# Design review of an antibody Fv against a Streptomyces SseB domain protein

The target was an SseB protein N-terminal domain-containing protein from Streptomyces.

Target sequence (residues cited without a prefix): MTAVPPQETPYQPFDLGKELRALVLATAPRLFVVARIHPYEDTGESDVEIAAWGMAHEDGRTEVVGPGQRLVLASPERVEAWFSRGGVTAQLVWLAPATAASLGPGLAA

Starting Fv (heavy chain H: and light chain L:, each numbered sequentially): VH: EVQLVQSGAEVKKPGSSVKVSCKASGYTSKYDLIHWVRQAPGQGLEWIGEIDPHYNTKKYNQKFKDRATLTVDKSTSTAYMELSSLRSEDTAVYYCARENLGTFPLGYDVWGQGTLVTVSS VL: DIQMTQSPSSVSASVGDRVTITCKASQSVDEFYAWYQQKPGKSPKLLIYKGNTLQSGVPSRFSDSGSGTDFTLTISSLQPEDFATYFCQQLKSSPWTFGGGTKVEIK

Computed backbone of the complex, before any changes:
């Protein structure tokens, strides 16, 4: 059998690891923490705590996880409202979106 | 397990003041808010105000703002509600209740036994 | 202030009946509301019921539905210990107002 010369082609063989990383980037939710801001009545200063972690999906559905409890609400704005009580103001602090640089080696083929 | 134990019933004359105590026992949290709610005989529930024992911040129902004072003594884990210029319509059972902000609060999950305050001439 | 209108004010029912209690808010409270049970001479007791929240000691015959301005508490099969007065409370905006109550009575 005679050897066939290599063809230059844009086609790349299927790579499960590459396809999985691409899928992760395409579907990753936005991550955030819920920060609660507690003003001291007599000084005007504030204490800040991290109350929970959350994920916001493209359709607005927002999941929040804290000690012993999970909460799912229709939007990130509703999460801020849920955690704000009394003199406490809640604020979402967003992490940067996932990128190819932020992913680890993942699946090694 | 948190329990709230309130002071005993009181009979007061119009124009005087009453101070109801609410002692927390058991394991408490820095995320606990103490609310005060009253219930006139045969009536519904009415929110008076809240106090954060850790940050010492207070919020009052506007209806009671000029007559109600909420305080806490951290050394005894006791919250107090004082209501001044009492009238006969202030006759009610007064409750303290806990809301825990650290577990995604859904309401008041621990209540004191109630303190009957009777205002009569 | 957000007003909470609760209906009916009372209902007579037998053990095993399905009971529905309705609460209506004067403006949207989203999901920020609670239900309480109060027996005569006792303090209110929180009834925790949410599809997204683990139940903590509340019997499965209690359920809640709705959001925004209209929501209901349902007892699917009334038991002797369920004869009590029930209150809703909005938790969206202070003052944290309660409904007027619904007394569930035998017969």

Every structure and binding outcome described here was computed, and none was measured.

## The heavy-chain aromatics and the light-chain edge

The first variant combined H:Y55K with H:F104P and was expected to be a weaker binder than the starting design, which remained the incumbent. H:F104 had nestled among target residues A52, V64, V65, G66, Q69, R70, L71 and F83, with a backbone hydrogen bond to Q69. H:Y55 had rested against H38, Y40 and D47, hydrogen bonding to D47. The variant could not be placed reliably, so the loss of either ring, or of the backbone NH that proline lacks, was only a possible cause.

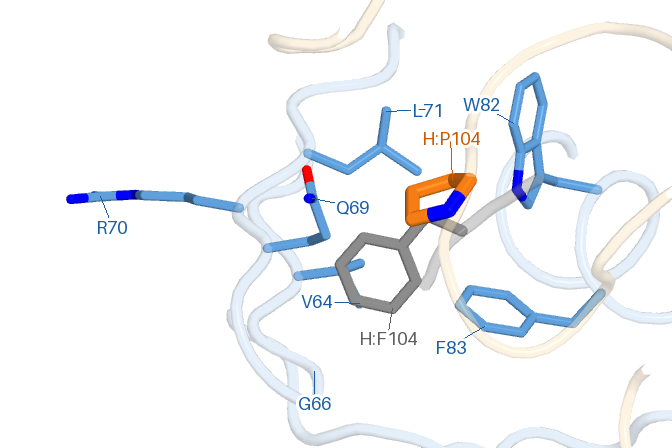
H:F104P, with the old side chain in gray, the new one in orange and target residues including V64, L71 and F83 in blue. Dashes in these pictures mark polar contacts in a single prediction; the text goes by what most predictions agree on, which may be fewer bonds.

L:T53S with L:L91F outperformed the incumbent in silico, and both mutations were carried forward. L:L91 had made a backbone hydrogen bond to R85, whereas L:F91 lay against that arginine, a pairing that often suits an aromatic ring. Neither residue at L:53 held a lasting contact. Elsewhere, H:K30 gained a salt bridge to E49 and H:K58 lost one to E41. The phenylalanine seemed the likelier contributor, although it was not tested alone.

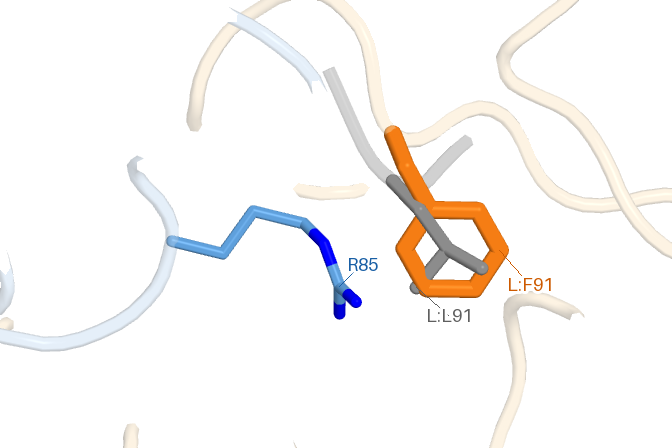
L:L91F beside target residue R85.

Together, H:H54Q and L:F32L were computed to be strongly unfavorable. L:F32 had covered R78, A81 and W82 on the target's helix, while H:H54 had only grazed Y40 and D47. No dependable binding geometry emerged. Leucine may have been a poor substitute for a flat ring against the helix, but the histidine replacement could also have mattered.

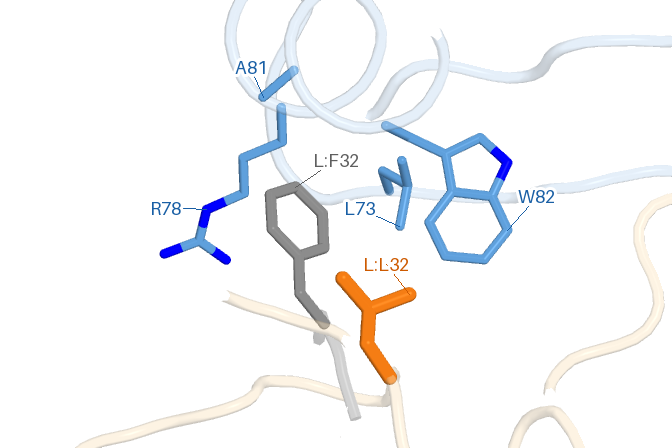
L:F32L with target residues L73, R78, A81 and W82.

The variant carrying H:N56Y and L:E31W underperformed by a wide margin in silico. L:E31 had contacted L73, formed a salt bridge with R78 and hydrogen bonded to the A74 backbone; H:N56 had merely brushed E41. The new arrangement was too uncertain to read. Tryptophan removed a charge complementary to R78, and either bulky replacement might have crowded the interface.

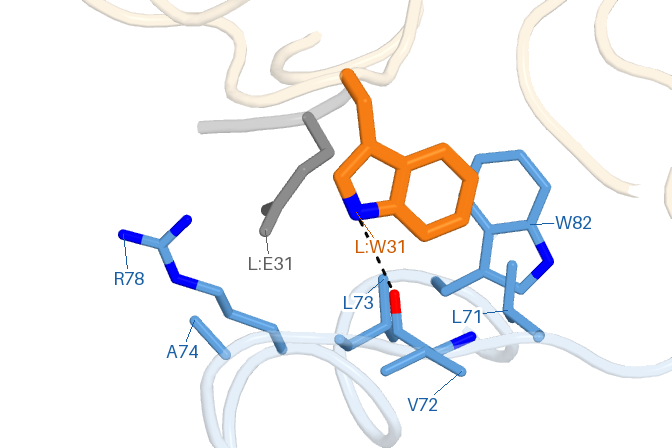
L:E31W near target residues L73, A74, R78 and W82.

## CDR-H3 and the hydrophobic pocket

H:L101I plus H:F104H gave what was expected to be a weaker binder. H:I101 preserved the backbone hydrogen bond to R36 and the contact with R85, and also leaned against R36. H:H104, however, kept no stable contact in the pocket that phenylalanine had filled, and L:E31 lost its bond to A74. This suggested that a smaller, more polar ring was poorly matched to the surface around V64, L71 and F83.

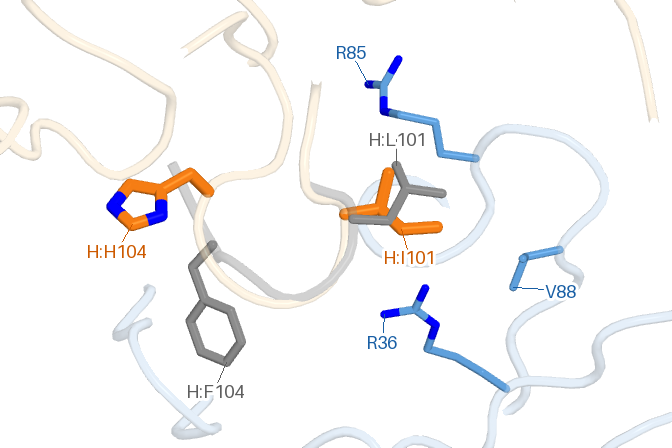
H:F104H and H:L101I with target residues R36, R85 and V88, the old binder superimposed on the new pose.

Pairing H:L106P with L:F91H was computed to be unfavorable. H:L106 had spanned W82 and R85, but proline reached only W82, and L:H91 met W82 where phenylalanine had met R85. Although L:W96 picked up contact with R85, the bonds from H:L101 to R36 and from L:E31 to A74 disappeared, as did the contact of H:F104 with R70. Proline may have reshaped CDR-H3, though its effect could not be separated from the histidine's.

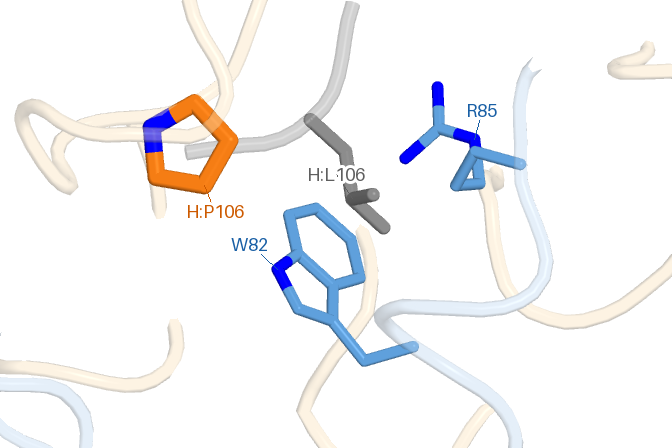
H:L106P beside target residues W82 and R85.

With H:H54A and H:F104D, the Fv was expected to be a much weaker binder. The alanine replaced a residue with only marginal contacts to Y40 and D47, whereas the aspartate replaced the pocket's main occupant. There was no trustworthy pose to inspect, but the cost of burying a short, charged side chain among nonpolar residues offered a plausible explanation.

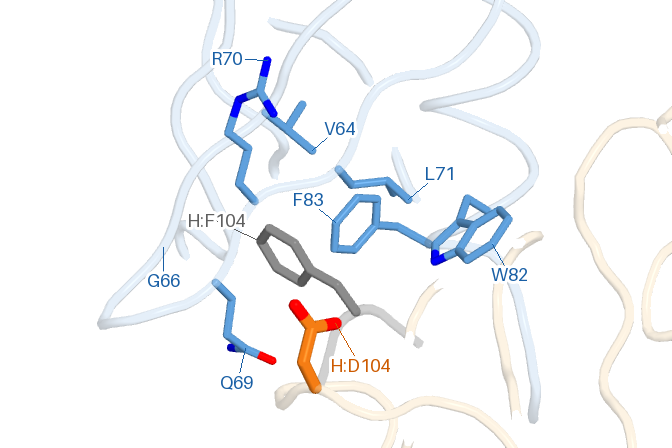
H:F104D among target residues including V64, L71 and F83, the variant superimposed on the earlier design's pose.

H:Y31R and H:F104Y jointly underperformed the incumbent in silico. H:Y104 stayed in the pocket and hydrogen bonded to the backbone of V64, V65, G66 and Q69, but lacked the earlier contacts with A52, R70 and W82. H:R31 replaced tyrosine's hydrogen bond to E49 with a salt bridge, yet sat near the positively charged R36, and H:K30 lost its own bridge to E49. Charge repulsion or the burial of a hydroxyl could have outweighed the added bonds.

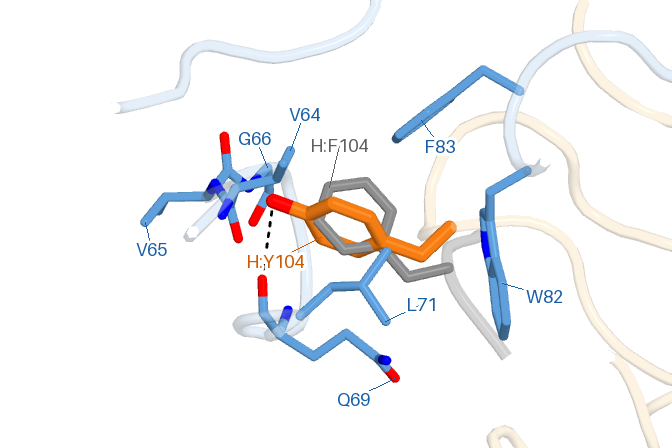
H:F104Y with target residues including V64, V65, G66 and Q69.

## CDR-H2 and the surrounding loops

The combination of H:D52L, H:N56G and H:N100D was computed to be favorable and became the incumbent. H:D52 had held no consistent contact, while leucine lightly touched H38, G86 and V88. H:G56 remained at the fringe of E41, and neither residue at H:100 engaged the target steadily. The H:K30 salt bridge moved from E49 to D47. These small shifts explained little, although removing a charge beside V88 or freeing the loop with glycine might have helped.

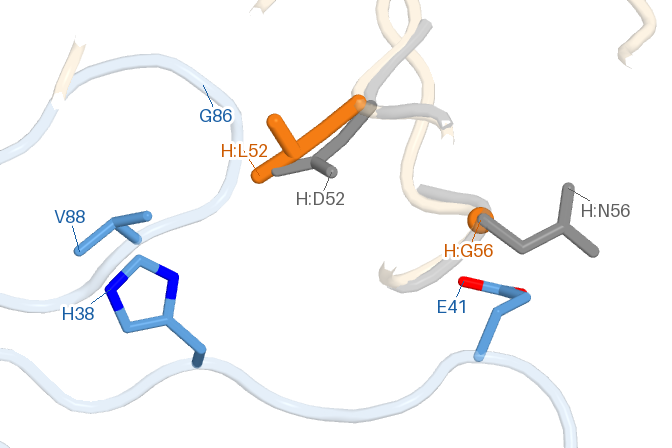
H:D52L and H:N56G near target residues H38, E41, G86 and V88.

Applying H:L52D and H:G56N, with H:D100 retained, produced what was expected to be a far weaker binder. The light contacts of H:52 with V88 and of H:56 with E41 vanished, and H:H54 no longer rested on Y40. This partial reversal indicated that H:N100D was insufficient by itself and that the predicted benefit depended on H:L52, H:G56 or both.

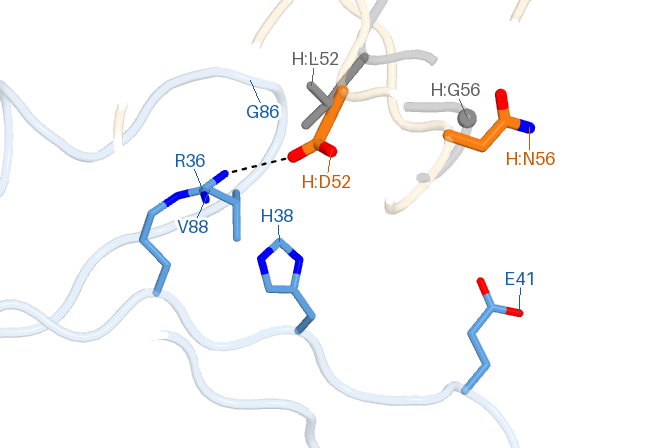
H:L52D and H:G56N with target residues including H38, E41 and V88.

A variant bearing H:L33N, H:F104N and L:K50L heavily underperformed in silico. H:N104 only skimmed Q69 and W82, giving up phenylalanine's extensive packing. H:N33 had a looser contact with G86 than leucine had, and H:Y31 lost its hydrogen bond to E49. New contacts of L:L50 with L71 and W82, and of L:F32 with L73, apparently could not compensate for exchanging nonpolar side chains for small amides.

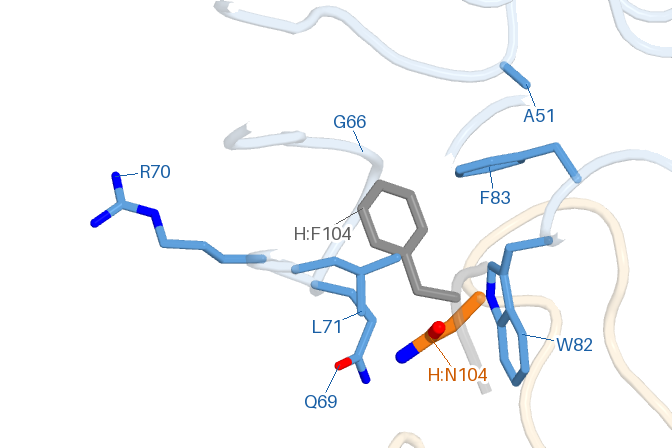
H:F104N among target residues including Q69, L71, W82 and F83.

H:Y55F, L:F32S and L:S53T were computed to be unfavorable as a set. H:F55 retained tyrosine's contacts with H38, P39, Y40 and D47 and its main-chain bond to E41, but had no hydroxyl to offer D47. L:S32 kept only a faint contact with W82 on the helix, and L:T53 lost serine's slight contact with R70. H:P105 gained contact with W82 and F83, and L:K50 with L71, while L:E31 lost its A74 bond. The missing hydroxyl and the missing light-chain ring were both credible causes.

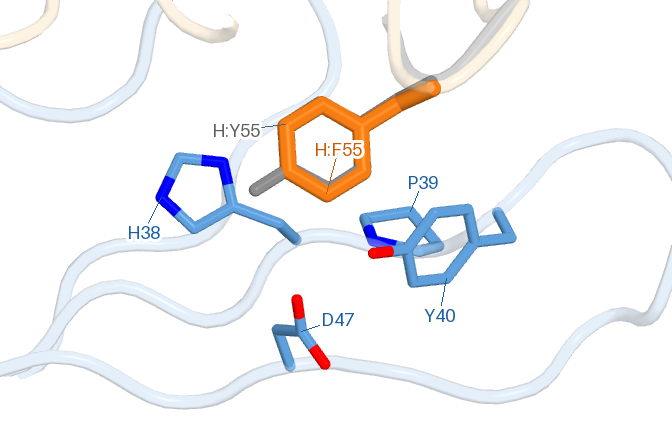
H:Y55F beside target residues H38, P39, Y40 and D47.

Introducing H:Y55V with L:S53E was expected to weaken binding. Valine still met H38, P39 and Y40 and kept the main-chain bond to E41, but did not reach D47, which bonded instead to H:Y31 and H:H54. L:E53 formed a salt bridge with R70, while L:E31 again lost its A74 bond. The result was consistent with a preference for tyrosine's reach at H:55, though a cost from the glutamate remained possible.

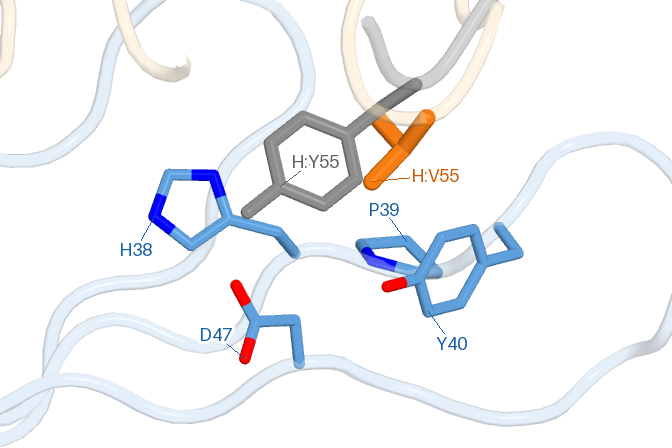
H:Y55V beside target residues H38, P39, Y40 and D47.

## Around the target's R85–G86 loop

H:P105I with L:N52T was expected to make a stronger binder, and this variant became the incumbent. Proline had brushed Q69, whereas isoleucine brushed R85. L:T52 gave up asparagine's hydrogen bond to Q69, H:T57 lost its bond to the G86 backbone, and L:K50 settled against W82. The contacts did not clearly explain the gain; releasing proline's constraint next to H:F104 was one possibility.

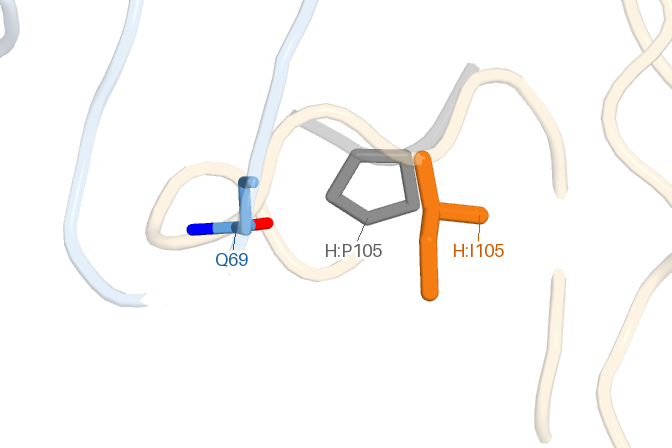
H:P105I with target residue Q69.

H:T57L combined with H:I105G performed about as well as the incumbent in silico and was not adopted. H:L57 sat against P39 and G87, where threonine had made only glancing contacts with P39, E41 and G86. H:G105 formed a backbone hydrogen bond to R85. Either the isoleucine side chain was dispensable or the two mutations offset each other.

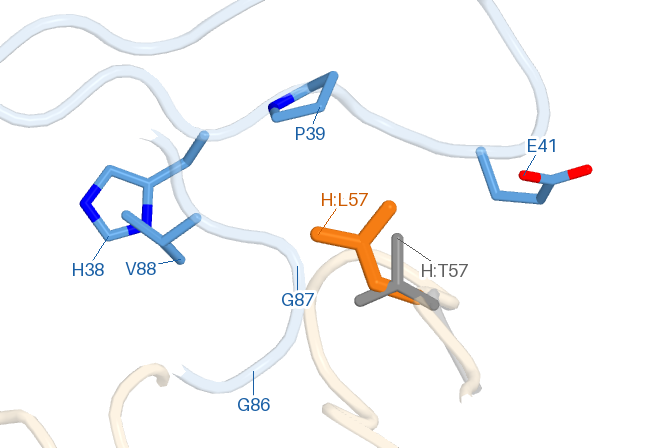
H:T57L near target residues including P39, G86 and G87.

The pair H:L106I and L:S94E was computed to be roughly neutral, leaving the incumbent in place. Isoleucine contacted W82 and R85 as leucine had, and L:94 had no persistent contact with either side chain. H:106 therefore appeared to tolerate a different branching pattern when size and nonpolar character were preserved.

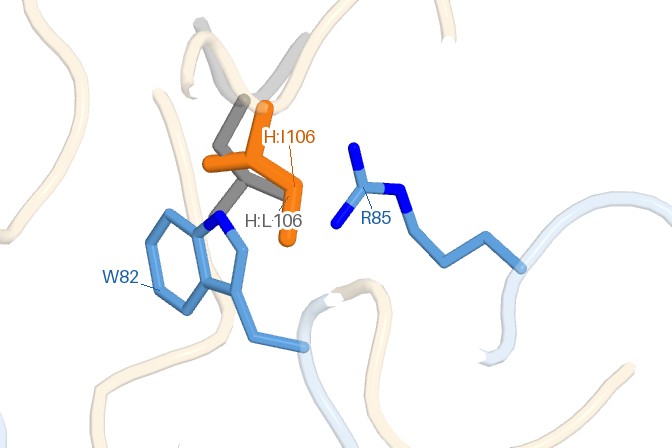
H:L106I beside target residues W82 and R85.

With H:Y31W and H:L33T, the design underperformed in silico. Tryptophan kept a hydrogen bond to E49 and spread onto R36, H38 and V88. Threonine, however, lost leucine's contact with G86, and H:F104 drew away from A52. The larger ring may have shifted the fit, or the smaller residue at H:33 may have left the target's loop unsupported.

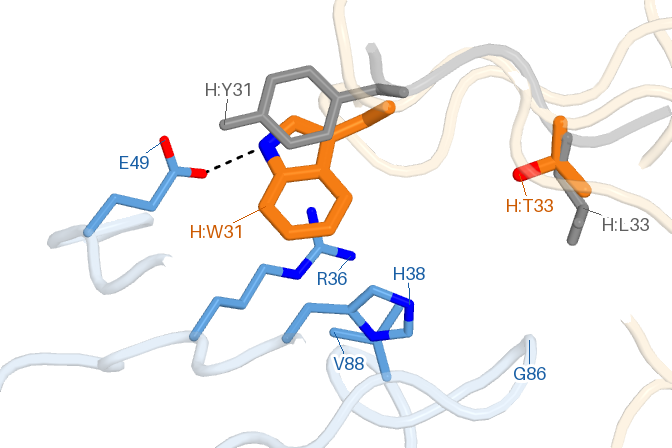
H:Y31W and H:L33T with target residues R36, H38, E49, G86 and V88.

## The interface as a whole

The best design carried H:D52L, H:N56G, H:N100D, H:P105I, L:N52T, L:T53S and L:L91F. It was expected to be a much stronger binder than the starting Fv, with moderate confidence in its modelled interface.

Its sequence: VH: EVQLVQSGAEVKKPGSSVKVSCKASGYTSKYDLIHWVRQAPGQGLEWIGEILPHYGTKKYNQKFKDRATLTVDKSTSTAYMELSSLRSEDTAVYYCAREDLGTFILGYDVWGQGTLVTVSS VL: DIQMTQSPSSVSASVGDRVTITCKASQSVDEFYAWYQQKPGKSPKLLIYKGTSLQSGVPSRFSDSGSGTDFTLTISSLQPEDFATYFCQQFKSSPWTFGGGTKVEIK

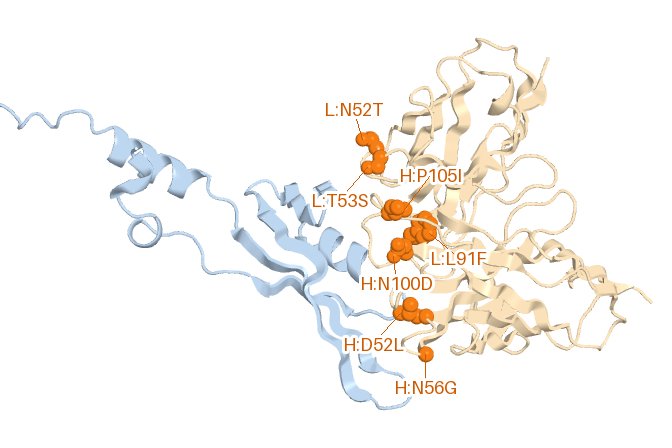
The final complex, with the target in pale blue, the binder in pale orange and side chains that differ from the start as orange spheres.

The predictions favored phenylalanine at H:104 in the pocket around V64, L71 and F83, tyrosine at H:55 to cover H38 and Y40 while bonding to D47, and phenylalanine at L:32 against the helix. Every variant replacing one of these fared worse, although each also carried other mutations.

Around them, the favored design matched the target's charges: L:D30 and L:E31 with R78, H:E99 with R85, and H:K30 with D47. H:Y31 bonded to E49 and H:H54 to Y40. Aliphatic side chains at H:33, H:101 and H:106 lined W82, R85 and G86. The best-supported gain came from leucine at H:52 with glycine at H:56, while L:F91 and H:I105 shared credit with their companion mutations.

The predictions argued against proline or more polar residues at H:104, shrinking the interface aromatics, small polar residues at H:33, and, more tentatively, removing the acid at L:31 or placing a positive charge near R36. Added salt bridges and hydrogen bonds did not reliably bring a predicted gain, and every improvement came from changes around an intact set of aromatic anchors.